# Redesigning a minibinder against the thioesterase THEM4

The starting design is a 93-residue minibinder that pairs a short strand with its target, the acyl-coenzyme A thioesterase THEM4 from Mycobacteriaceae, and lays two helices across a largely hydrophobic surface.

Target sequence: MGCGPQNPHGLHLVVYRSGDTVYADVTFDERHIGAPGLAHGGAVAAACDDVLGFALWIAGAPAVTRSLTVEYLQPVVLHRSHRITAHVATREGRVLHIGATGTDPEGTTRFTAKAVFVVVTADHFAAYGDVAAFEHLLRRLGGNGASSDPES

Starting design: SFKRDPGDELEMDTETMHFLTSLLFIFIYLAYRALHGDEGDLKEFEKFSKEIIRVLDEHLEEAKREKNPSKREMVEKMLRIVYGYIEEVKRAQ

Modelled complex:
């Protein structure tokens, strides 16, 4: 599950829907440096997870990431736009497999991602009753909701 | 640079999606506690239920003002989940 803003200057993606797919355009900058001139793999993975999350909501359920695999096929250059496009590949009960590709404006695939999500229901907590991560999140939010959400 | 297709629907920004998803997870956890805990857990669930409905209703109205059918559908799905758990907790009492 994603926390609220992890960095006030983090990625602020706007996600669009096209049929059964979603996409967002992302440009990485100096906040996301991994090597000189290149985006950190973790920043790329975080952007992928965000876009995959929207594809998941089109499939109709809140879920947590079980796994995320990113393949870095070509350099991800800072200050260049990349389109992340995601779609649901398969669903097996509460398990969803979602894929994404990251392309540059010339059409070159720079990275791919595959994720496995597990749908969360109350039955989820029957197996994990006192999951420390949820109690930690509840404690950070004070039980009064996140005040950092941009409300319109 | 990339072009958007003219028919593509705006979903929402990732910060809003993360916030609403986090609220929903907290709500589902509180529903679990209300189903298995004491009166204190039930009262906390009831209090949070009112708050999450208020927040989701505000986003639903925003989606209507923006004429954003995909965002409206997403928030409506979230509300259906919320009301489903409220009913489940009531039946368990």
């Amino acid at each position: 599950m994603g926390c609220g803003p992890q960095n006030p200057h983090g990625l602020h993606l706007v996600v669009y829907r096209s049929g059964d797919t979603v996409y967002a355009d992302v440009t990485f900058d100096e906040r996301h440096i991994g090597a000189p001139g290149l985006a950190h793999g973790g920043a790329v993975a975080a952007a992928c997870d965000d876009v995959l999350g929207f594809a998941l909501w089109i499939a109709g359920a809140p879920a947590v990431t079980r796994s995320l695999t990113v393949e870095y096929l070509q350099p991800v250059v800072l200050h260049r736009s990349h389109r992340i496009t995601a779609h649901v590949a398969t669903r097996e009960g509460r398990v969803l497999h979602i894929g994404a590709t990251g392309t540059d404006p010339e059409g070159t695939t720079r990275f791919t991602a595959k994720a496995v999500f597990v749908v969360v229901t109350a039955d989820h907590f029957a197996a994990y009753g006192d999951v420390a991560a949820f109690e930690h999140l509840l404690r950070r939010l004070g039980g009064n909701g996140a005040s950092s959400d941009p409300e319109s | 640079s990339f072009k958007r297709d003219p028919g593509d629907e705006l979903e929402m920004d990732t910060e809003t999606m993360h916030f609403l998803t986090s609220l929903l997870f907290i709500f589902i956890y509180l529903a679990y506690r209300a189903l298995h805990g004491d009166e204190g857990d039930l009262k906390e669930f009831e209090k949070f239920s009112k708050e999450i409905i208020r927040v989701l209703d505000e986003h639903l109205e925003e989606a209507k003002r923006e004429k954003n059918p995909s965002k409206r559908e997403m928030v409506e799905k979230m509300l259906r989940i919320v009301y489903g758990y409220i009913e489940e907790v009531k039946r368990a009492q």

The binder's strand makes backbone hydrogen bonds to target Val15 and Arg17. Its first helix runs from target Asp50, Phe54 and Trp57 toward Phe125, while its third helix also covers Trp57. All structures and binding effects here are computed, not measured, and may be mistaken.

## Trial 1: Arg4Tyr and Phe25Arg

Predicted affinity falls with this pair. Tyr4 loses arginine's hydrogen bond to target Tyr16. Phe25 fills a patch including target Pro62, Val64, Val120 and Phe134, whereas Arg25 reaches only Val64 and Phe134. Its charge probably suits this nonpolar spot poorly.

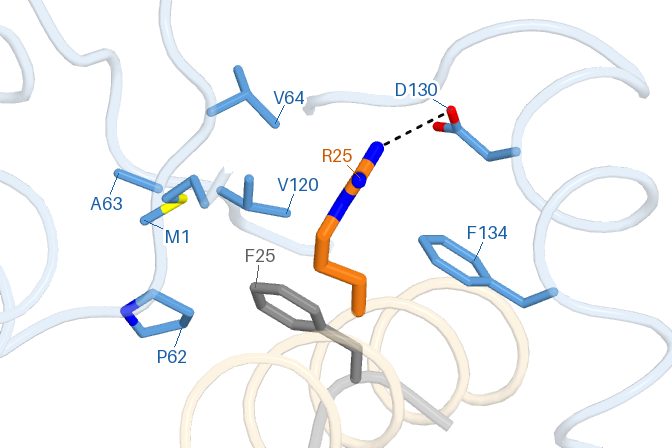
Phe25Arg, with the old side chain gray, the new one orange, and target residues including Pro62, Val64 and Phe134 blue. Throughout, dashed lines are the polar contacts of just the one model drawn; the discussion ignores those that don't recur across predictions.

## Trial 2: Arg4Ile, Thr14Trp, Thr21Phe and Ile81Phe

The calculation disfavors these four changes. Ile4 and Phe21 give up hydrogen bonds to target Tyr16 and Trp57, Trp14 stops packing against target Leu13, and binder His18 loses its bond to target Asp50. New hydrophobic contacts, such as Phe81 with target Ala61, apparently fail to compensate.

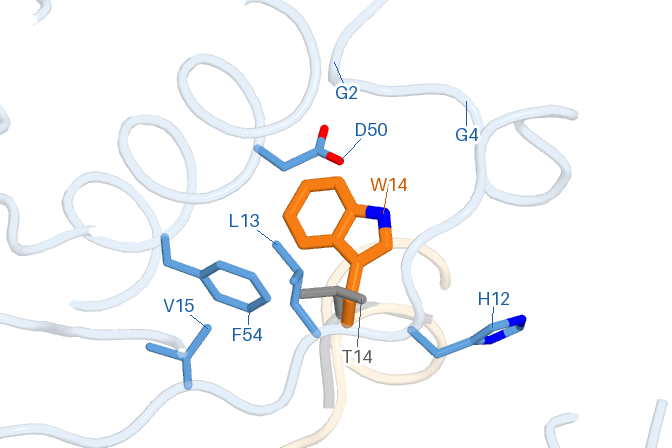
Thr14Trp beside target Leu13, Asp50 and Phe54.

## Trial 3: Met12Gly and Thr21Asn

Predicted affinity is about the same, so the starting design remains the current lead. Gly12 loses contact with target Phe54 but keeps the backbone bond to Val15. Asn21, polar like threonine, still hydrogen-bonds to target Trp57.

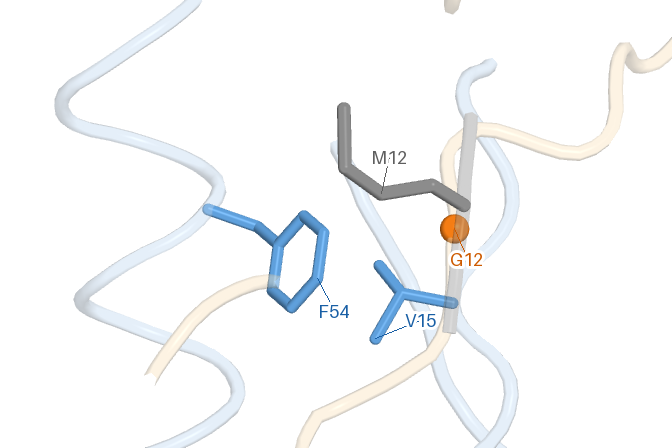
Met12Gly beside target Val15 and Phe54.

## Trial 4: Lys3Leu, Asp8Ser, Glu15Val and Tyr29Val

This variant is expected to be a weaker binder. Ser8 and Val15 preserve the old contacts, but Leu3 loses a backbone bond to target Arg83. Val29, short and lacking a hydroxyl, no longer reaches target Leu138 or Glu135. The binder shifts, and its Ile26 leaves target Leu137 and Leu138.

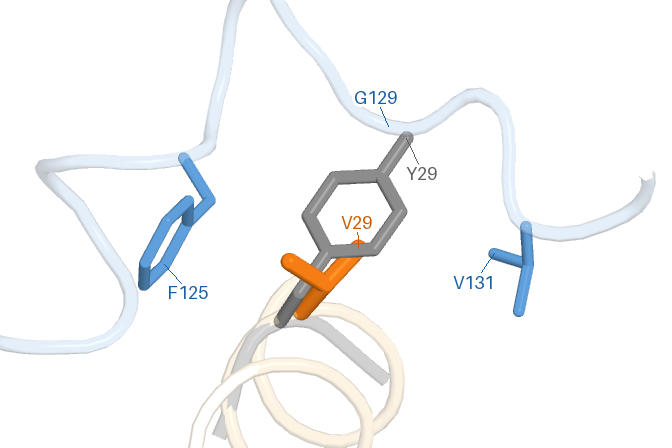
Tyr29Val near target Phe125, Gly129 and Val131, with the old binder overlaid on the new pose.

## Trial 5: Tyr32Ile and Ile81Trp

The pair underperforms in silico. Both positions keep their partners, and Ile32 adds target Ala122. However, binder Phe25, Ile28 and Tyr29 lose contacts with target Val120, Thr121 and Glu135, respectively, suggesting that the new shapes unsettle the first helix.

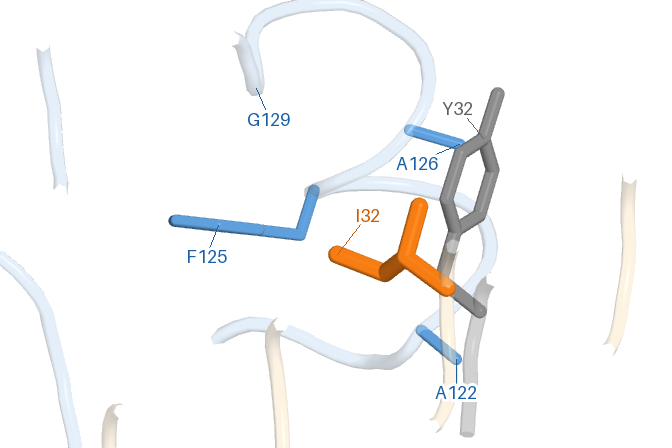
Tyr32Ile beside target Ala122, Phe125 and Ala126.

## Trial 6: Met12Gly and Phe25Leu

The predicted effect is neutral, and neither change is kept. Gly12 again gives up target Phe54. Leu25 covers less than phenylalanine but still meets target Val120 and Phe134, and binder Tyr29 also reaches Phe134. Staying hydrophobic may be enough at position 25.

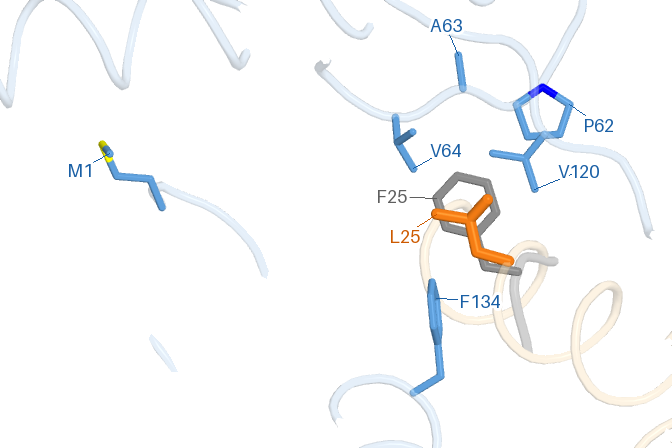
Phe25Leu among target Pro62, Val64, Val120 and Phe134.

## Trial 7: Glu11Leu and Phe19Tyr

Predicted affinity rises, making this variant the current lead. Where Glu11 packs only against target Tyr16, Leu11 adds Val15, Arg17 and Phe54 while keeping the strand pairing. Position 19 only grazes the target before and after, so leucine's nonpolar packing is a plausible explanation, though it is not tested alone.

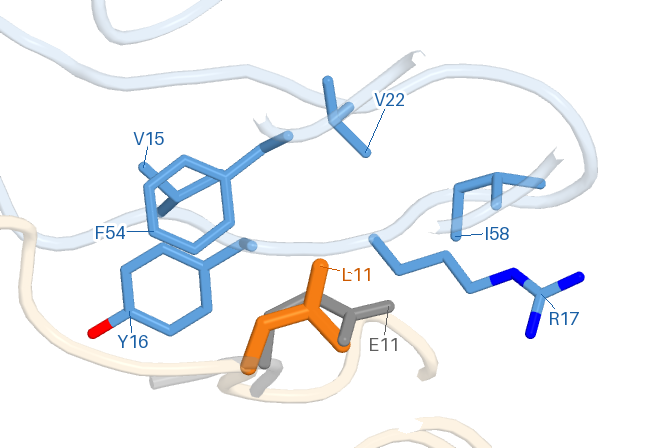
Glu11Leu beside target Val15, Tyr16, Arg17 and Phe54.

## Trial 8: His18Arg and Ile81Val

The calculation favors this pair, and both changes carry forward. Arg18 turns histidine's hydrogen bond with target Asp50 into a salt bridge, matching the carboxylate with a positive charge. The smaller Val81 keeps target Pro62 but, in this model, loses Trp57. The charge pairing may outweigh that loss.

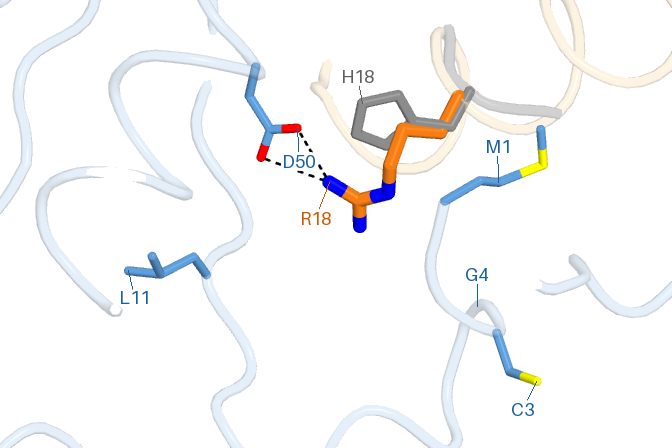
His18Arg near target Cys3, Leu11 and Asp50.

## Trial 9: Asp5Asn, Met12Gly, Thr14Ser and Leu24Ile

Together these outperform in silico, and all four join the current lead. Gly12 and Ser14 withdraw from target Phe54 but keep their hydrogen bonds, including serine's hydroxyl bond to the backbone of target Leu13. Binder Leu11 now reaches target Val22 and Ile58, perhaps because smaller neighbors let the strand settle. Asn5 stays peripheral, and Ile24 retains target Trp57.

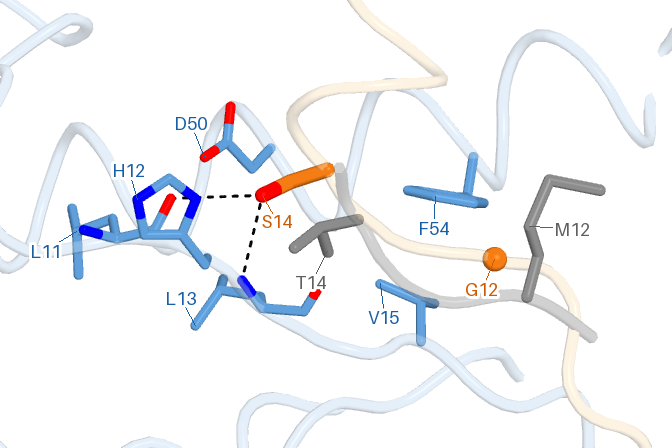
Thr14Ser and Met12Gly near target Leu13, Val15, Asp50 and Phe54.

## Trial 10: Ser14Arg, Ile26Val, Ser70Asn and Met78Leu

Here predicted affinity falls sharply. Arg14 gains a salt bridge with target Asp50 but sacrifices the hydroxyl bond to Leu13. Val26 trades target Phe134 for Leu138, and Asn70 hydrogen-bonds to target Arg17. The binder shifts, with Leu78 and Ile24 slipping off target Trp57, so the new polar contacts seem a poor exchange.

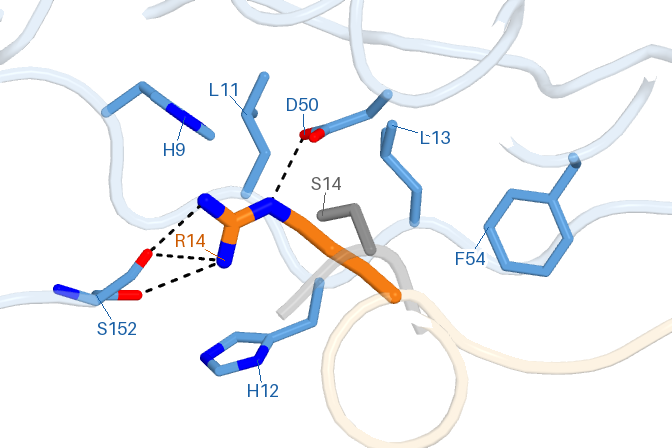
Ser14Arg beside target Leu13, Asp50 and Phe54.

## Trial 11: Asp8Tyr and Tyr85Arg

The predicted effect of this pair is negative. Tyr8 rests against target Tyr16 and Tyr23 but lacks aspartate's hydrogen bonds to Ser18 and Tyr23. Arg85 bonds to the backbone of target Val120 instead of Ala122 and loses the ring's packing. Either loss could matter.

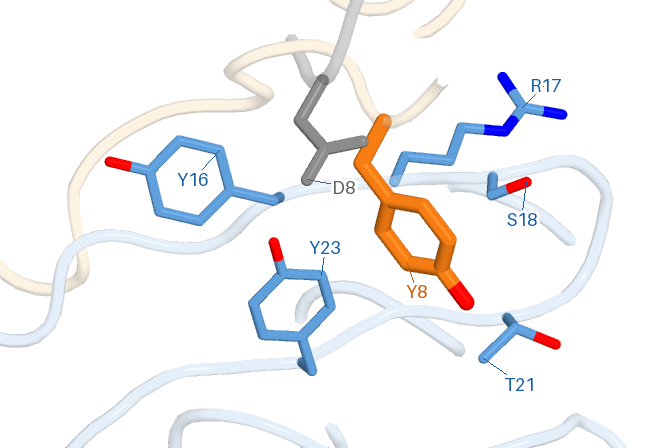
Asp8Tyr near target Tyr16, Ser18 and Tyr23.

## Trial 12: Leu11Glu and Ser14Ala

A much weaker binder is expected from these changes. Glu11 loses target Val22 and Ile58 and puts a charge beside nonpolar side chains. Ala14 has no hydroxyl to offer target Leu13. Both keep their backbone bonds, which suggests that the side chains matter here too.

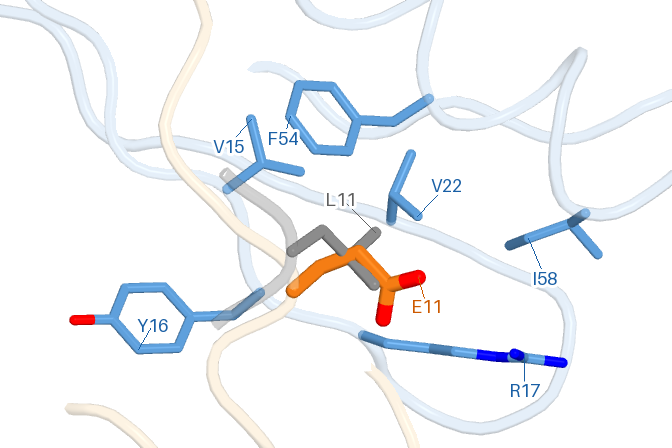
Leu11Glu among target Val15, Val22, Phe54 and Ile58.

## Trial 13: Ser14Pro and Met78Tyr

This pair is strongly disfavored by the calculation. Proline has neither a backbone NH nor a hydroxyl, and both hydrogen bonds to target Leu13 disappear. Tyr78 spreads across target Trp57, Gly60 and Pro62, while binder Ile24 moves off Trp57, possibly crowded out.

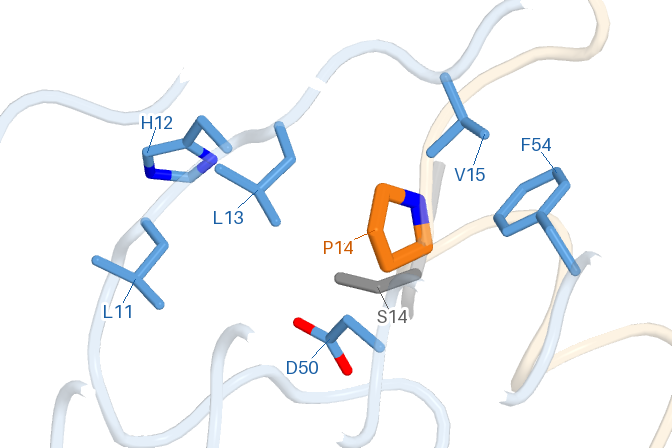
Ser14Pro beside target Leu13, Val15, Asp50 and Phe54.

## Trial 14: Phe2Ser and Met17Phe

These two underperform in silico. Phe2 nestles among target Asp25, Ser81, His82, Arg83, Asp104 and Pro105, whereas serine only brushes Arg83. Phe17 keeps target Phe54 and Trp57 and adds Gly53, so the missing ring at position 2 is the likelier cause.

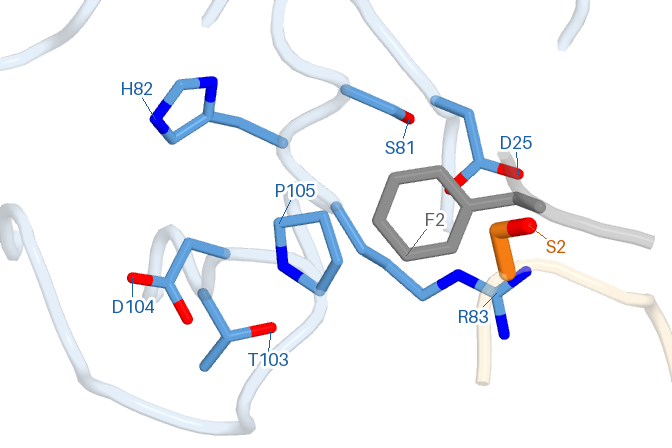
Phe2Ser near target Asp25, His82, Arg83 and Pro105.

## Trial 15: Gly12Met and Met78Val

Predicted affinity drops steeply with this combination. Met12 regains target Phe54, and Val78 still touches target Trp57. Meanwhile binder Met74 loses Phe54, and binder Leu11 loses target Val22. The methionine may displace its neighbors in this design, but the contacts do not fully explain so large a drop.

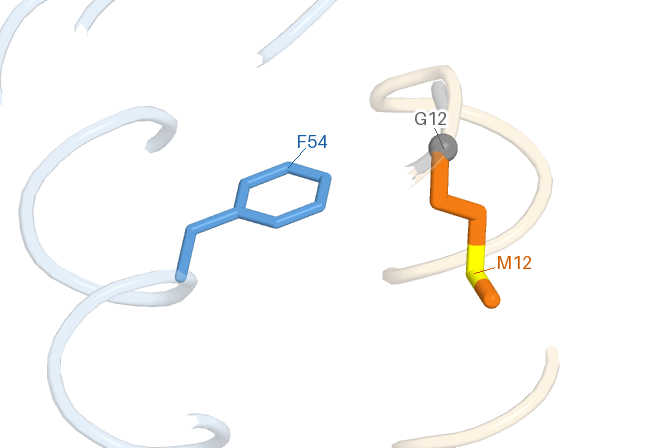
Gly12Met beside target Phe54.

## Trial 16: Glu9Asp, Asp13Glu, Ile28Leu and Met74Phe

The predicted effect is strongly negative. Positions 9, 13 and 74 keep their partners, while Leu28 swaps target Ala122 for Val120. Nearby, binder Phe25, Tyr29 and Tyr32 lose target Phe125, Gly129 and Asp123, respectively. That repacking may contribute, though other contacts form and the cause remains unclear.

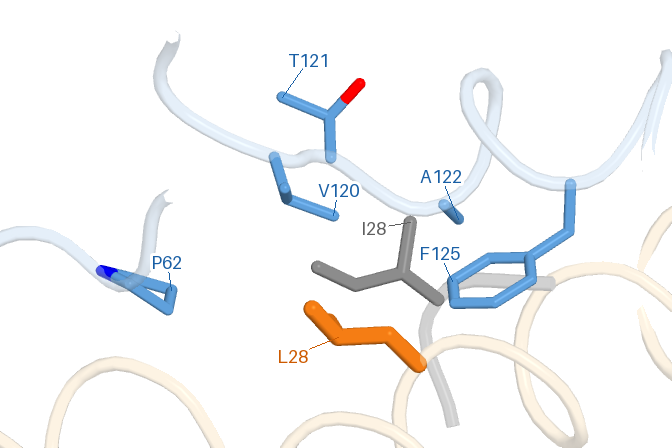
Ile28Leu near target Val120, Ala122 and Phe125.

## Trial 17: Met17Tyr and Glu44Asp

The calculation disfavors this pair. Tyr17 retains target Phe54 and Trp57 and adds a hydrogen bond to the backbone of Gly53. Asp44 loses only a glancing contact with target Val131. These contacts do not explain the result.

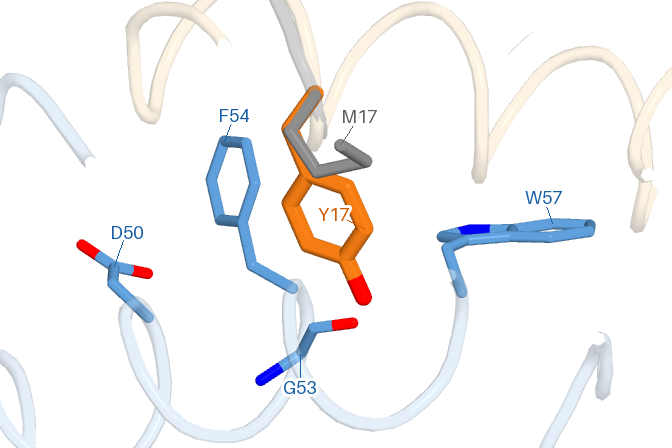
Met17Tyr beside target Gly53, Phe54 and Trp57.

## The final design

The best design comes from trial 9 and is predicted to bind far better than the start. It carries Asp5Asn, Glu11Leu, Met12Gly, Thr14Ser, His18Arg, Phe19Tyr, Leu24Ile and Ile81Val.

Final sequence: SFKRNPGDELLGDSETMRYLTSLIFIFIYLAYRALHGDEGDLKEFEKFSKEIIRVLDEHLEEAKREKNPSKREMVEKMLRVVYGYIEEVKRAQ

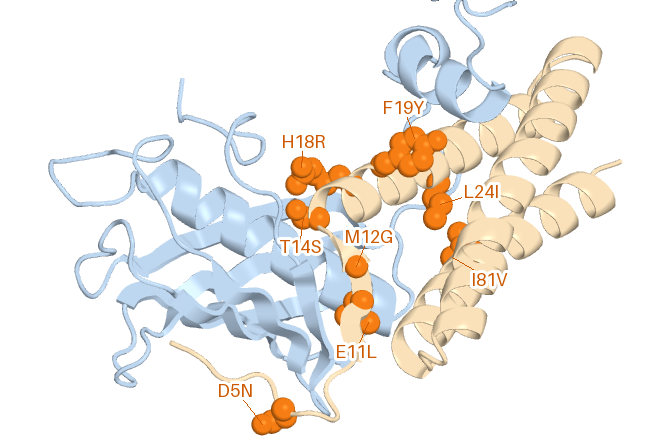
The final complex, with the target pale blue, the binder pale orange, and side chains that differ from the start as orange spheres.

## What this target wants

Because every trial combines changes, preferences at single positions are inferences. The predictions favor a binder strand paired with target Val15 and Arg17, with leucine at position 11 reaching target Val22, Phe54 and Ile58. Glycine at 12 appears neutral early on but may help alongside that leucine. Position 14 seems to need a small hydroxyl side chain and a free backbone NH for target Leu13, and arginine at 18 complements target Asp50.

Elsewhere, the predictions favor an aromatic anchor at binder position 2, a short hydrogen-bonding residue at 8, a hydrophobic one at 25, and tyrosines at 29, 32 and 85. Around target Trp57, they favor keeping binder Met17, Ile24, Met74, Met78 and Val81.

They argue against charge at binder positions 11 and 25, bulk or proline at 14, and large rings at 17 and 81. Every variant that replaces Met78 fares far worse in silico, and even a set of conservative swaps can sharply lower predicted affinity.